Side-chain replacements in an antibody Fv against the ribonuclease P protein component

The target is the bacterial ribonuclease P protein component: MSPLSWPRSRRLLASSRFTACYEQGRKFYTRHFVLFVLSRVDAGEGLRLGLTVSRKVGRAVRRNRIRRVLREFFRLHQEDIDRPFDIVVVPKRNLDPKTVDLALVEQEFPPVLSRVLREAPAAAHHERP

The starting Fv, with each chain numbered sequentially, is: VH: QVQLQESGPGLVKPSETLSLTCTVSGFSVSDGNWHWVRQAPGKGLEWLGVIFSTRITKYNTPFTSRLTISVDTSKNQFSLKLSSVTAADTAVYYCARRILTNLAHWGQGTLVTVSS VL: EIVLTQSPDFQSVTPKEKVTITCRASQSSDNPVHWYQQKPDQSPKLLIKHTNILASGIPSRFSGSGSGTDFTLTINSLEAEDAATYYCQQYYGLRITFGQGTKLEIK

Predicted starting complex, target first:
């Protein structure tokens, strides 16, 4: 009974890929987060997740908790996001960092991610055989 | 391969508690959002409730006073208890796993008949 | 609370024909609709997810579309094995709602 894995290949690591998401990606909003979604044209598999949790959000322990919660959510739902997406998640200014737990993310993210899967970059999504 | 299998008594007496278990194979019950859905004979699908990976529960409104969904991680199972049953609770009961917004994996279903 | 209403409740169809089933939500949202196929004596099977994405292993004759309150499942060239009951579903407010079902039979 092994838990779902979250291998290093699921992590968006290069700063150029964060920049590409911000500049070329389509924006999606939850109540407390922004998602920048960019379809890849390279041979890479599946979802890669980048997290931009700035020092303005809070102290390092709190920022690391937010990152851990977001990674856990995407780990639990990765099977339905089986698309070559680079996604960068950024907290909005209205987020109270003390309130972030998996329940908050389970309420906010699934509907928006379903919309991402329907709408996100239709040209890249449907034109990439 | 995620597999779900319902088990429990096929016959329950009126006013008693219906108790079902879903055994999860090939996947950790701790990592899922687990749903119960039922279907009365000849009728459509009726959502009963969910237990999230966080163990928070949400029950469909008609069942809030009678329904309990719980997880047993040591047996890799989740379960349903529906109290004070009547003939109207006769149905095939399905367990299912939600991913994002859809029910991707379903058990085979188990018929529970409520009868004297 | 969302109510999903399917049309028709029942349809008798000829093989090779195009079949359209609709699902109407009682209120508009950005939420997708998912479609399930249930053959006699079987559990439901996910057919279309997120309004227009085929689930794994589902034939390309099935397609989905729609937005807002109006969603459609289409079977482009019906095969005998497609005789089943079809359900639409939404996830809204941490709850799942199903349509009442559409039964397809072969003439």
């Amino acid at each position: 009974m092994s838990p779902l894995s979250w291998p290093r290949s699921r992590r968006l690591l290069a700063s150029s890929r964060f920049t590409a998401c911000y500049e070329q990606g389509r924006k999606f909003y939850t109540r407390h987060f922004v998602l920048f979604v960019l379809s890849r044209v390279d041979a890479g598999e599946g979802l890669r997740l980048g997290l931009t949790v700035s020092r303005k959000v809070g102290r390092a322990v709190r920022r690391n908790r937010i990152r851990r919660v977001l990674r856990e959510f995407f780990r639990l739902h990765q099977e339905d996001i089986d698309r070559p997406f680079d996604i960068v998640v950024v907290p909005k200014r209205n987020l109270d960092p003390k309130t972030v737990d998996l329940a908050l993310v389970e309420q906010e993210f699934p509907p928006v991610l379903s919309r991402v899967l329907r709408e996100a970059p239709a040209a890249a999504h449907h034109e990439r055989p | 391969q995620v597999q779900l299998q319902e088990s429990g008594p096929g016959l329950v007496k009126p006013s008693e508690t219906l108790s079902l278990t879903c055994t999860v194979s090939g996947f950790s019950v701790s990592d899922g959002n687990w749903h119960w859905v039922r279907q009365a004979p000849g009728k459509g699908l009726e959502w009963l409730g969910v237990i999230f990976s966080t163990r928070i529960t949400k029950y469909n409104t008609p069942f809030t006073s009678r329904l309990t969904i719980s997880v047993d991680t040591s047996k890799n199972q989740f379960s349903l208890k529906l109290s004070s049953v009547t003939a109207a609770d006769t149905a095939v009961y399905y367990c299912a796993r939600r991913i994002l917004t859809n029910l991707a994996h379903w058990g085979q279903g188990t018929l529970v008949t409520v009868s004297s | 609370e969302i109510v999903l209403t399917q049309s028709p409740d029942f349809q008798s169809v000829t093989p090779k024909e195009k079949v359209t089933i609709t699902c109407r939500a009682s209120q508009s949202s950005d939420n997708p609709v998912h479609w399930y196929q249930q053959k006699p004596d079987q559990s439901p099977k996910l057919l279309i997810k997120h309004t227009n994405i085929l689930a794994s292993g589902i034939p390309s004759r099935f397609s989905g579309s729609g937005s807002g309150t109006d969603f459609t499942l289409t079977i482009n060239s019906l095969e005998a094995e497609d005789a089943a009951t079809y359900y639409c579903q939404q996830y809204y407010g941490l709850r799942i709602t199903f349509g009442q079902g559409t039964k397809l039979e072969i003439k």

Nothing here is measured in an experiment; all structures and binding effects are computational predictions.

How does VH R98G compare with the starting design? It probably binds less well. The arginine forms a salt bridge with target E106, whereas glycine keeps no steady hold on the target. Contacts from VH I99 to target H77 and from the VL D30 backbone to target R118 also go. The predicted cost may come from the lost charge pair, from a more flexible CDR-H3 loop, or from both. The starting design remains the running best.

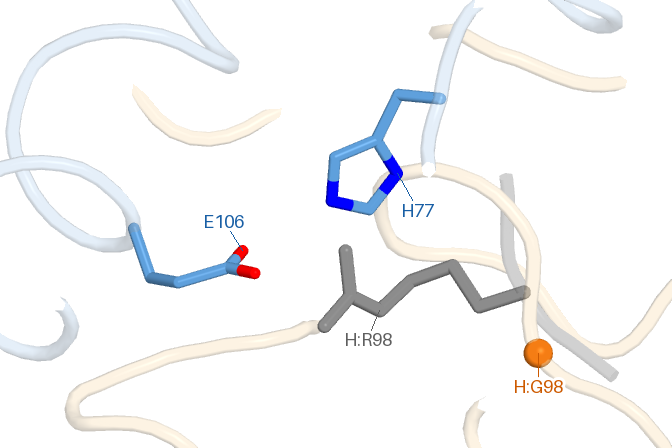
VH R98G is shown near target H77 and E106, with the old side chain gray, the new one orange and target residues blue. These views use one predicted model apiece and draw its polar contacts as dashes; only those that persist from model to model count as bonds in the text.

Does VL I53E improve affinity? No, predicted affinity is about steady. In CDR-L2, isoleucine rests against target L117, while glutamate instead pairs with target R83. Elsewhere, VH T101 and VL Y91 gain contact with target P111, and VH N33 loses its hydrogen bond to target E106. The gains and losses appear to cancel, and the replacement is not kept.

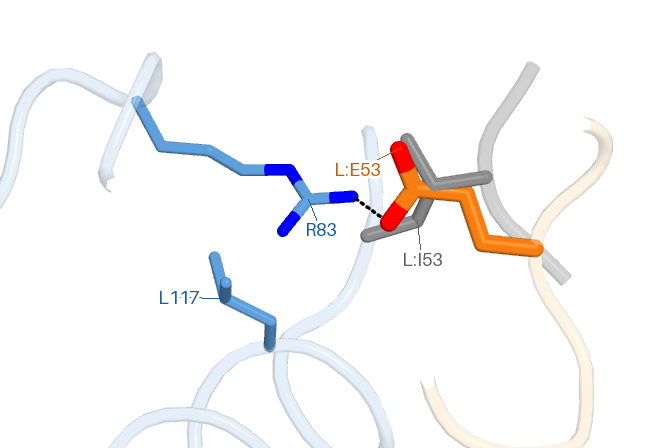
VL I53E is shown with target R83 and L117.

Would the VH S28R mutant bind better or worse than the running best? Neither; it is predicted to be about the same. This CDR-H1 serine only grazes target M1, S2 and P3, and the longer arginine lies against M1 and P3. Chain ends are often mobile, so extra contact there may be worth little. Serine stays.

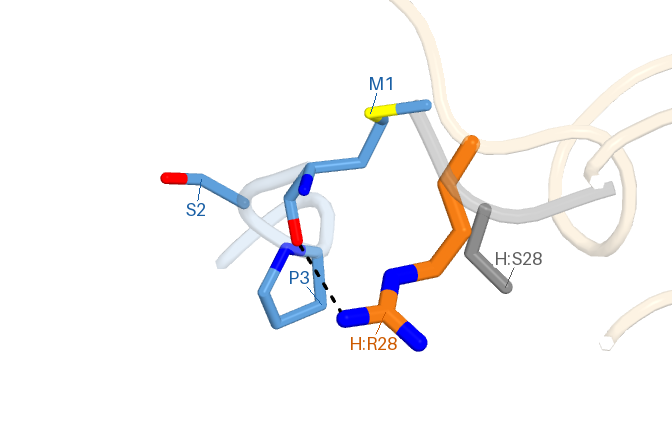
VH S28R is shown beside target M1, S2 and P3.

What happens to binding if we introduce VH L100Q? Predicted binding falls sharply. This CDR-H3 leucine nestles among target H77, D80, I81, P110 and L113, and its backbone hydrogen-bonds to H77. With glutamine, the Fv cannot be placed reliably on the target, so its new contacts are unknown. A polar amide is probably a poor fit for this largely nonpolar site, and leucine stays.

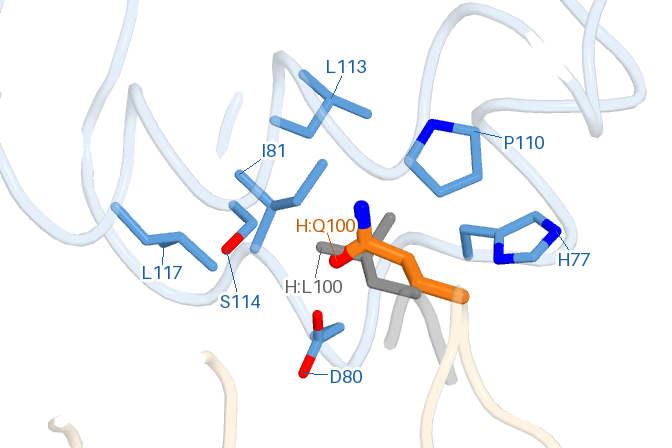
VH L100Q is shown among target H77, D80, I81, P110, L113, S114 and L117.

How does VL H50W measure up to the running best? It probably matches it. The CDR-L2 histidine hydrogen-bonds to target D80 and S114 and also touches L117. Tryptophan lies against S114 and L117 without either hydrogen bond, and VL I53 loses its own contact with L117. The larger ring may make up for the lost polar interactions, but it is not carried forward.

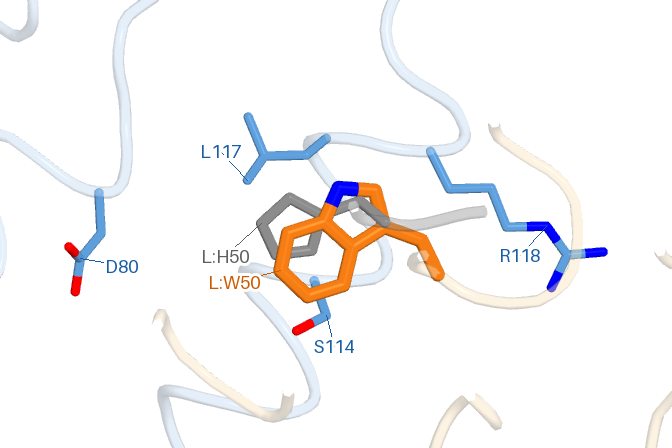
VL H50W is shown with target D80, S114, L117 and R118.

Can VH L100K raise affinity? No, computed affinity drops a long way. Leucine's snug seat against target I81, P110 and L113 gives way to a complex too uncertain to interpret. Lysine has a long hydrocarbon stem, but it ends in a charge that is costly to take out of water, which probably matters here even with target D80 nearby. The running best is unchanged.

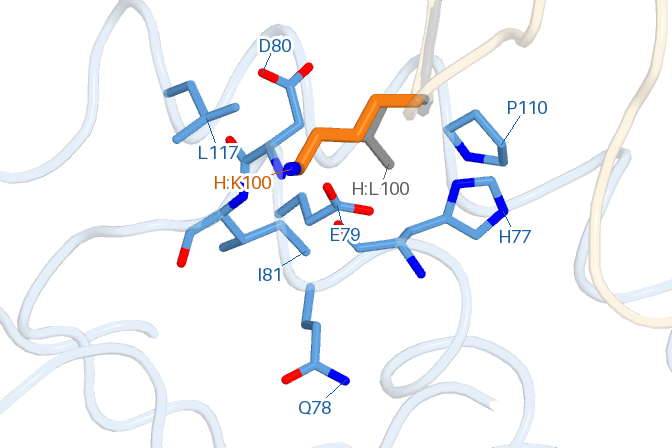
VH L100K is laid onto the earlier design's pose, with target H77, Q78, E79, D80, I81, P110 and L117.

Is VH R98F + VH I99V a better or a worse binder than the running best? Neither, according to the prediction. Phenylalanine gives up the salt bridge to target E106 and finds no lasting contact. Valine retains target D80 but not the isoleucine's contacts with H77 and E79. So the salt bridge seems dispensable in this pairing, and the earlier glycine may have suffered from lack of bulk, although the second replacement clouds that comparison. Neither is kept.

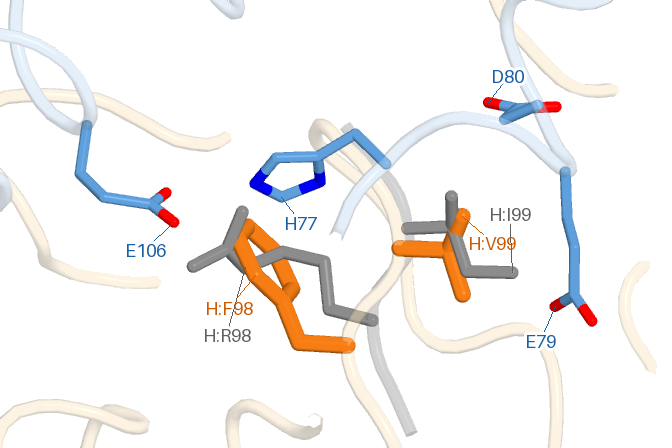
VH R98F + VH I99V is shown with target H77, E79, D80 and E106.

Suppose we make VH S28N: what does binding do? In the model, it stays put. Where serine only brushes the target's N-terminus, asparagine leans on target M1 and hydrogen-bonds to its backbone, while framework residue VH N76 loses touch with M1. As with arginine, a closer hold on this end of the target seems to add little, and serine remains.

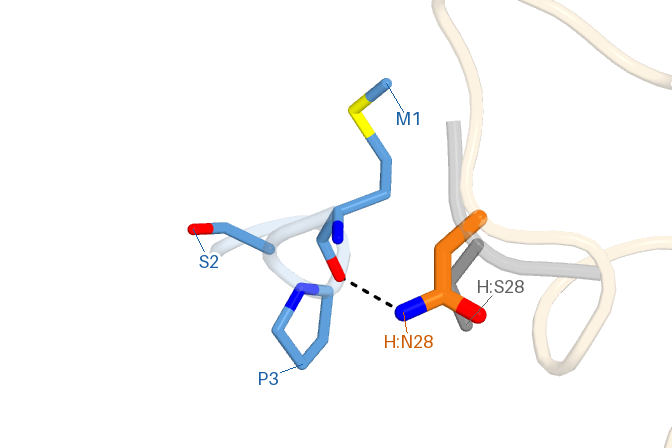
VH S28N is shown beside target M1, S2 and P3.

How does VH T54D + VH L100E fare against the running best? It is predicted to do far worse. Beforehand, the CDR-H2 threonine touches target L102 and the leucine occupies its nonpolar site; afterwards, no trustworthy bound arrangement emerges. Glutamate is the likelier cause, given the glutamine and lysine results at VH position 100, but the aspartate's share cannot be separated. Both are set aside.

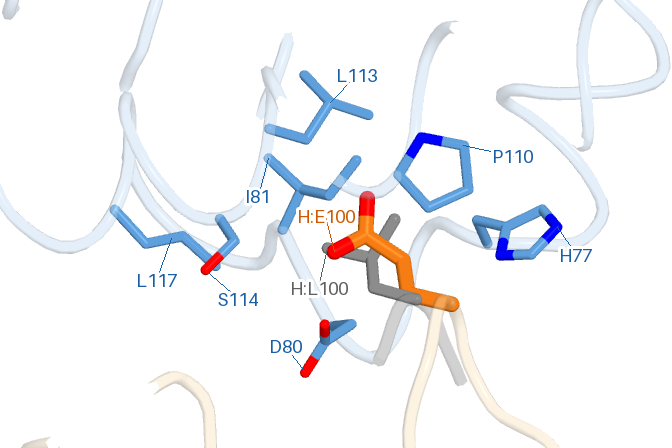
VH L100E is shown among target H77, D80, I81, P110, L113, S114 and L117.

Does VH T54S improve affinity? Yes, predicted affinity improves. Lacking threonine's methyl group, serine hardly reaches target L102. Meanwhile, neighboring VH S53 settles against target L76, and VH D31 no longer sits close to the like charge of target E72. A small repositioning of the loops may be responsible, since the contact at the replaced residue does not explain the gain. This mutant becomes the running best.

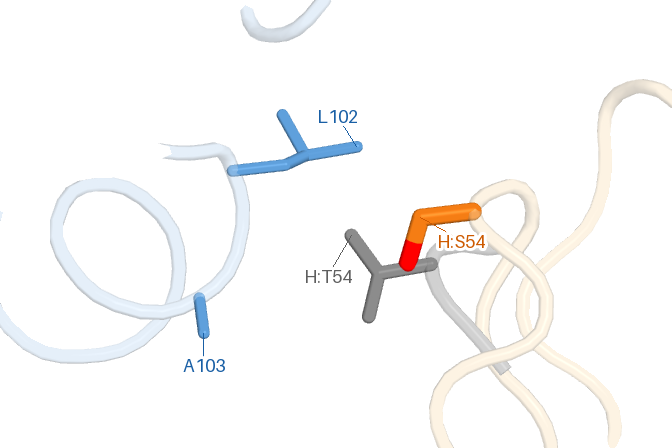
VH T54S is shown with target L102 and A103.

Does the VL P32D mutant hold the target more or less tightly than the running best? More tightly, according to the prediction. Before the replacement, this CDR-L1 proline simply rests on target S114. Aspartate keeps that contact, hydrogen-bonds to S114 and to the backbone of target R115, and lies against target R118, forming a salt bridge with it. VL T51 also gains contact with target R118, and VL Y91 with target P111. A short acidic side chain seems well matched to this basic stretch of helix, and it is carried forward alongside VH T54S.

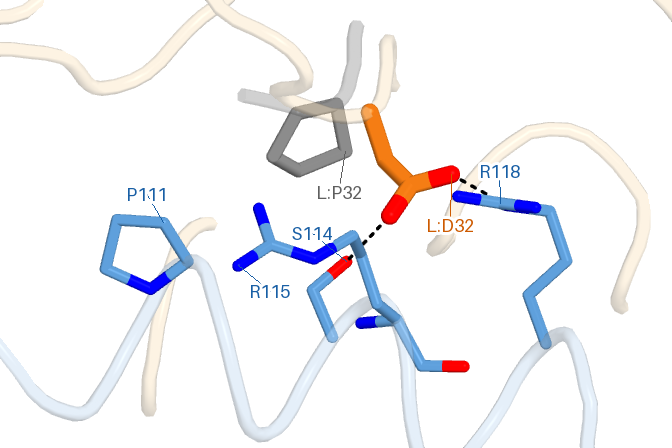
VL P32D is shown with target P111, S114, R115 and R118.

What happens to binding with VH F52Y + VL N31V? It is expected to stay about level. Tyrosine in CDR-H2 meets target E106 just as phenylalanine does, with no new hydrogen bond to the target from its hydroxyl. Valine in CDR-L1 makes less contact with target P111 than asparagine, and VL Y91 loses touch with that proline too. The net effect of these shifts appears small, and the pair is not kept.

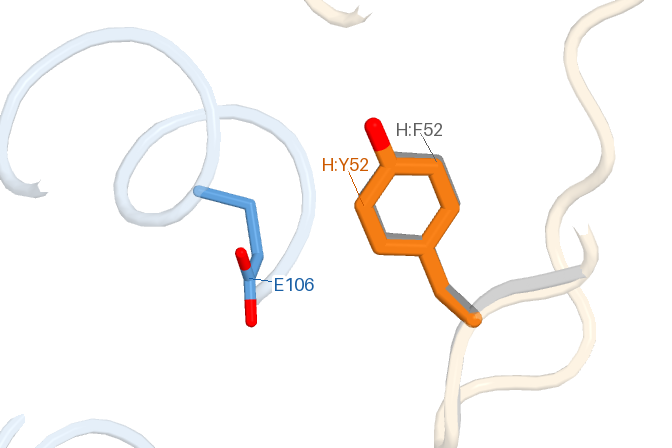
VH F52Y is shown next to target E106.

How does VH S54I + VL K49H compare with the running best? It probably performs about equally. Isoleucine loses the contact that serine makes with target L102 in the current model, and histidine loses the framework lysine's salt bridge to target D80. However, VH F52 and VH I56 now reach L102, and VH R97 pairs with D80. Other residues taking over the same partners may explain the even result. Neither replacement is retained.

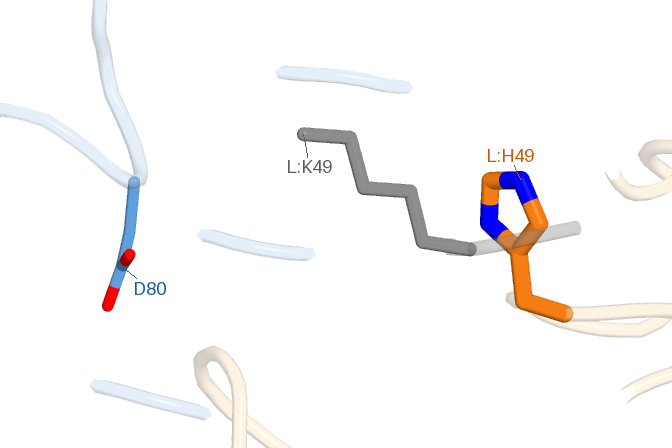
VL K49H is shown next to target D80.

Does VH S54T + VL L94Q increase affinity? Yes, computed affinity rises, and both are kept. The restored threonine touches target L102, as the serine does. In CDR-L3, leucine lies against target E106 and Q107, while glutamine contacts only Q107. Some contacts elsewhere disappear, including a hydrogen bond from VL Y91 to the backbone of target E106, so the contacts offer no clear explanation. Glutamine may suit this polar surface better than leucine, but it is never tested alone, and the credit belongs to the pair.

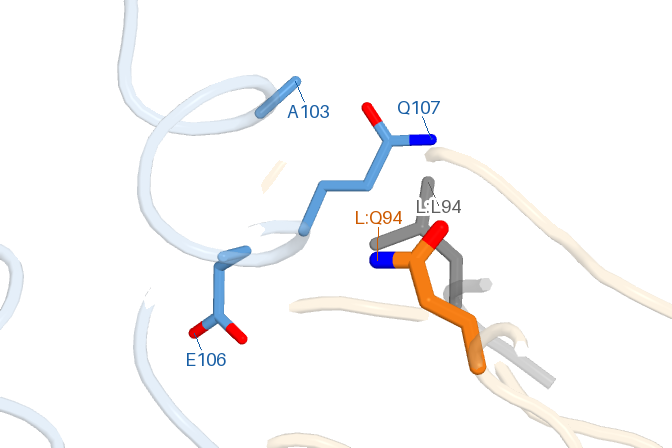
VL L94Q is shown with target A103, E106 and Q107.

This last mutant is the best overall, with a confidently modelled interface and far better predicted binding than the start. Because VH position 54 has returned to threonine, it differs from the starting Fv only by VL P32D + VL L94Q.

Its sequence is: VH: QVQLQESGPGLVKPSETLSLTCTVSGFSVSDGNWHWVRQAPGKGLEWLGVIFSTRITKYNTPFTSRLTISVDTSKNQFSLKLSSVTAADTAVYYCARRILTNLAHWGQGTLVTVSS VL: EIVLTQSPDFQSVTPKEKVTITCRASQSSDNDVHWYQQKPDQSPKLLIKHTNILASGIPSRFSGSGSGTDFTLTINSLEAEDAATYYCQQYYGQRITFGQGTKLEIK

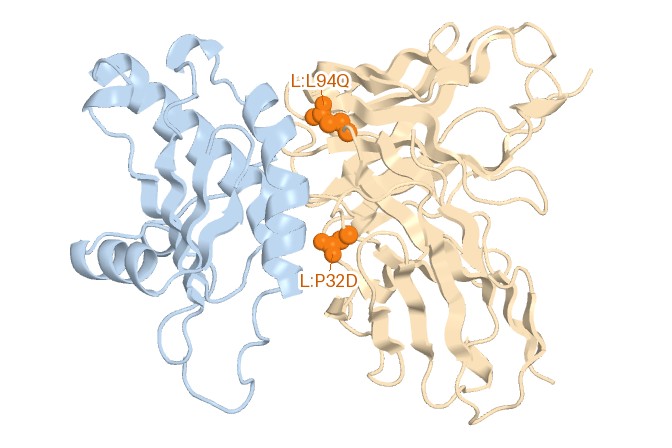
The whole final complex is shown with the target pale blue, the binder pale orange and the side chains that differ from the start as orange spheres.

What, then, does this target want from a binder? Above all, the predictions favor a nonpolar side chain, here leucine, at VH position 100, seated among target H77, I81, P110 and L113. Around it, they favor complementary charges and hydrogen bonds. Target E79 and D80 are met by basic VH R97 and VL K49 and by polar VH N102 and VL H50, while target R75 pairs with VH D31 and target E106 with VH N33. The most readily explained gain is aspartate at VL position 32, facing target S114, R115 and R118.

At the edges, the predictions favor glutamine at VL position 94 together with threonine at VH position 54, though serine does better there in an earlier setting. They are largely indifferent to extra contact with the target's N-terminus, a larger ring at VL position 50 or a salt bridge from VL position 53. What they advise against is glycine at VH position 98 and, most strongly, a polar or charged side chain in place of VH L100.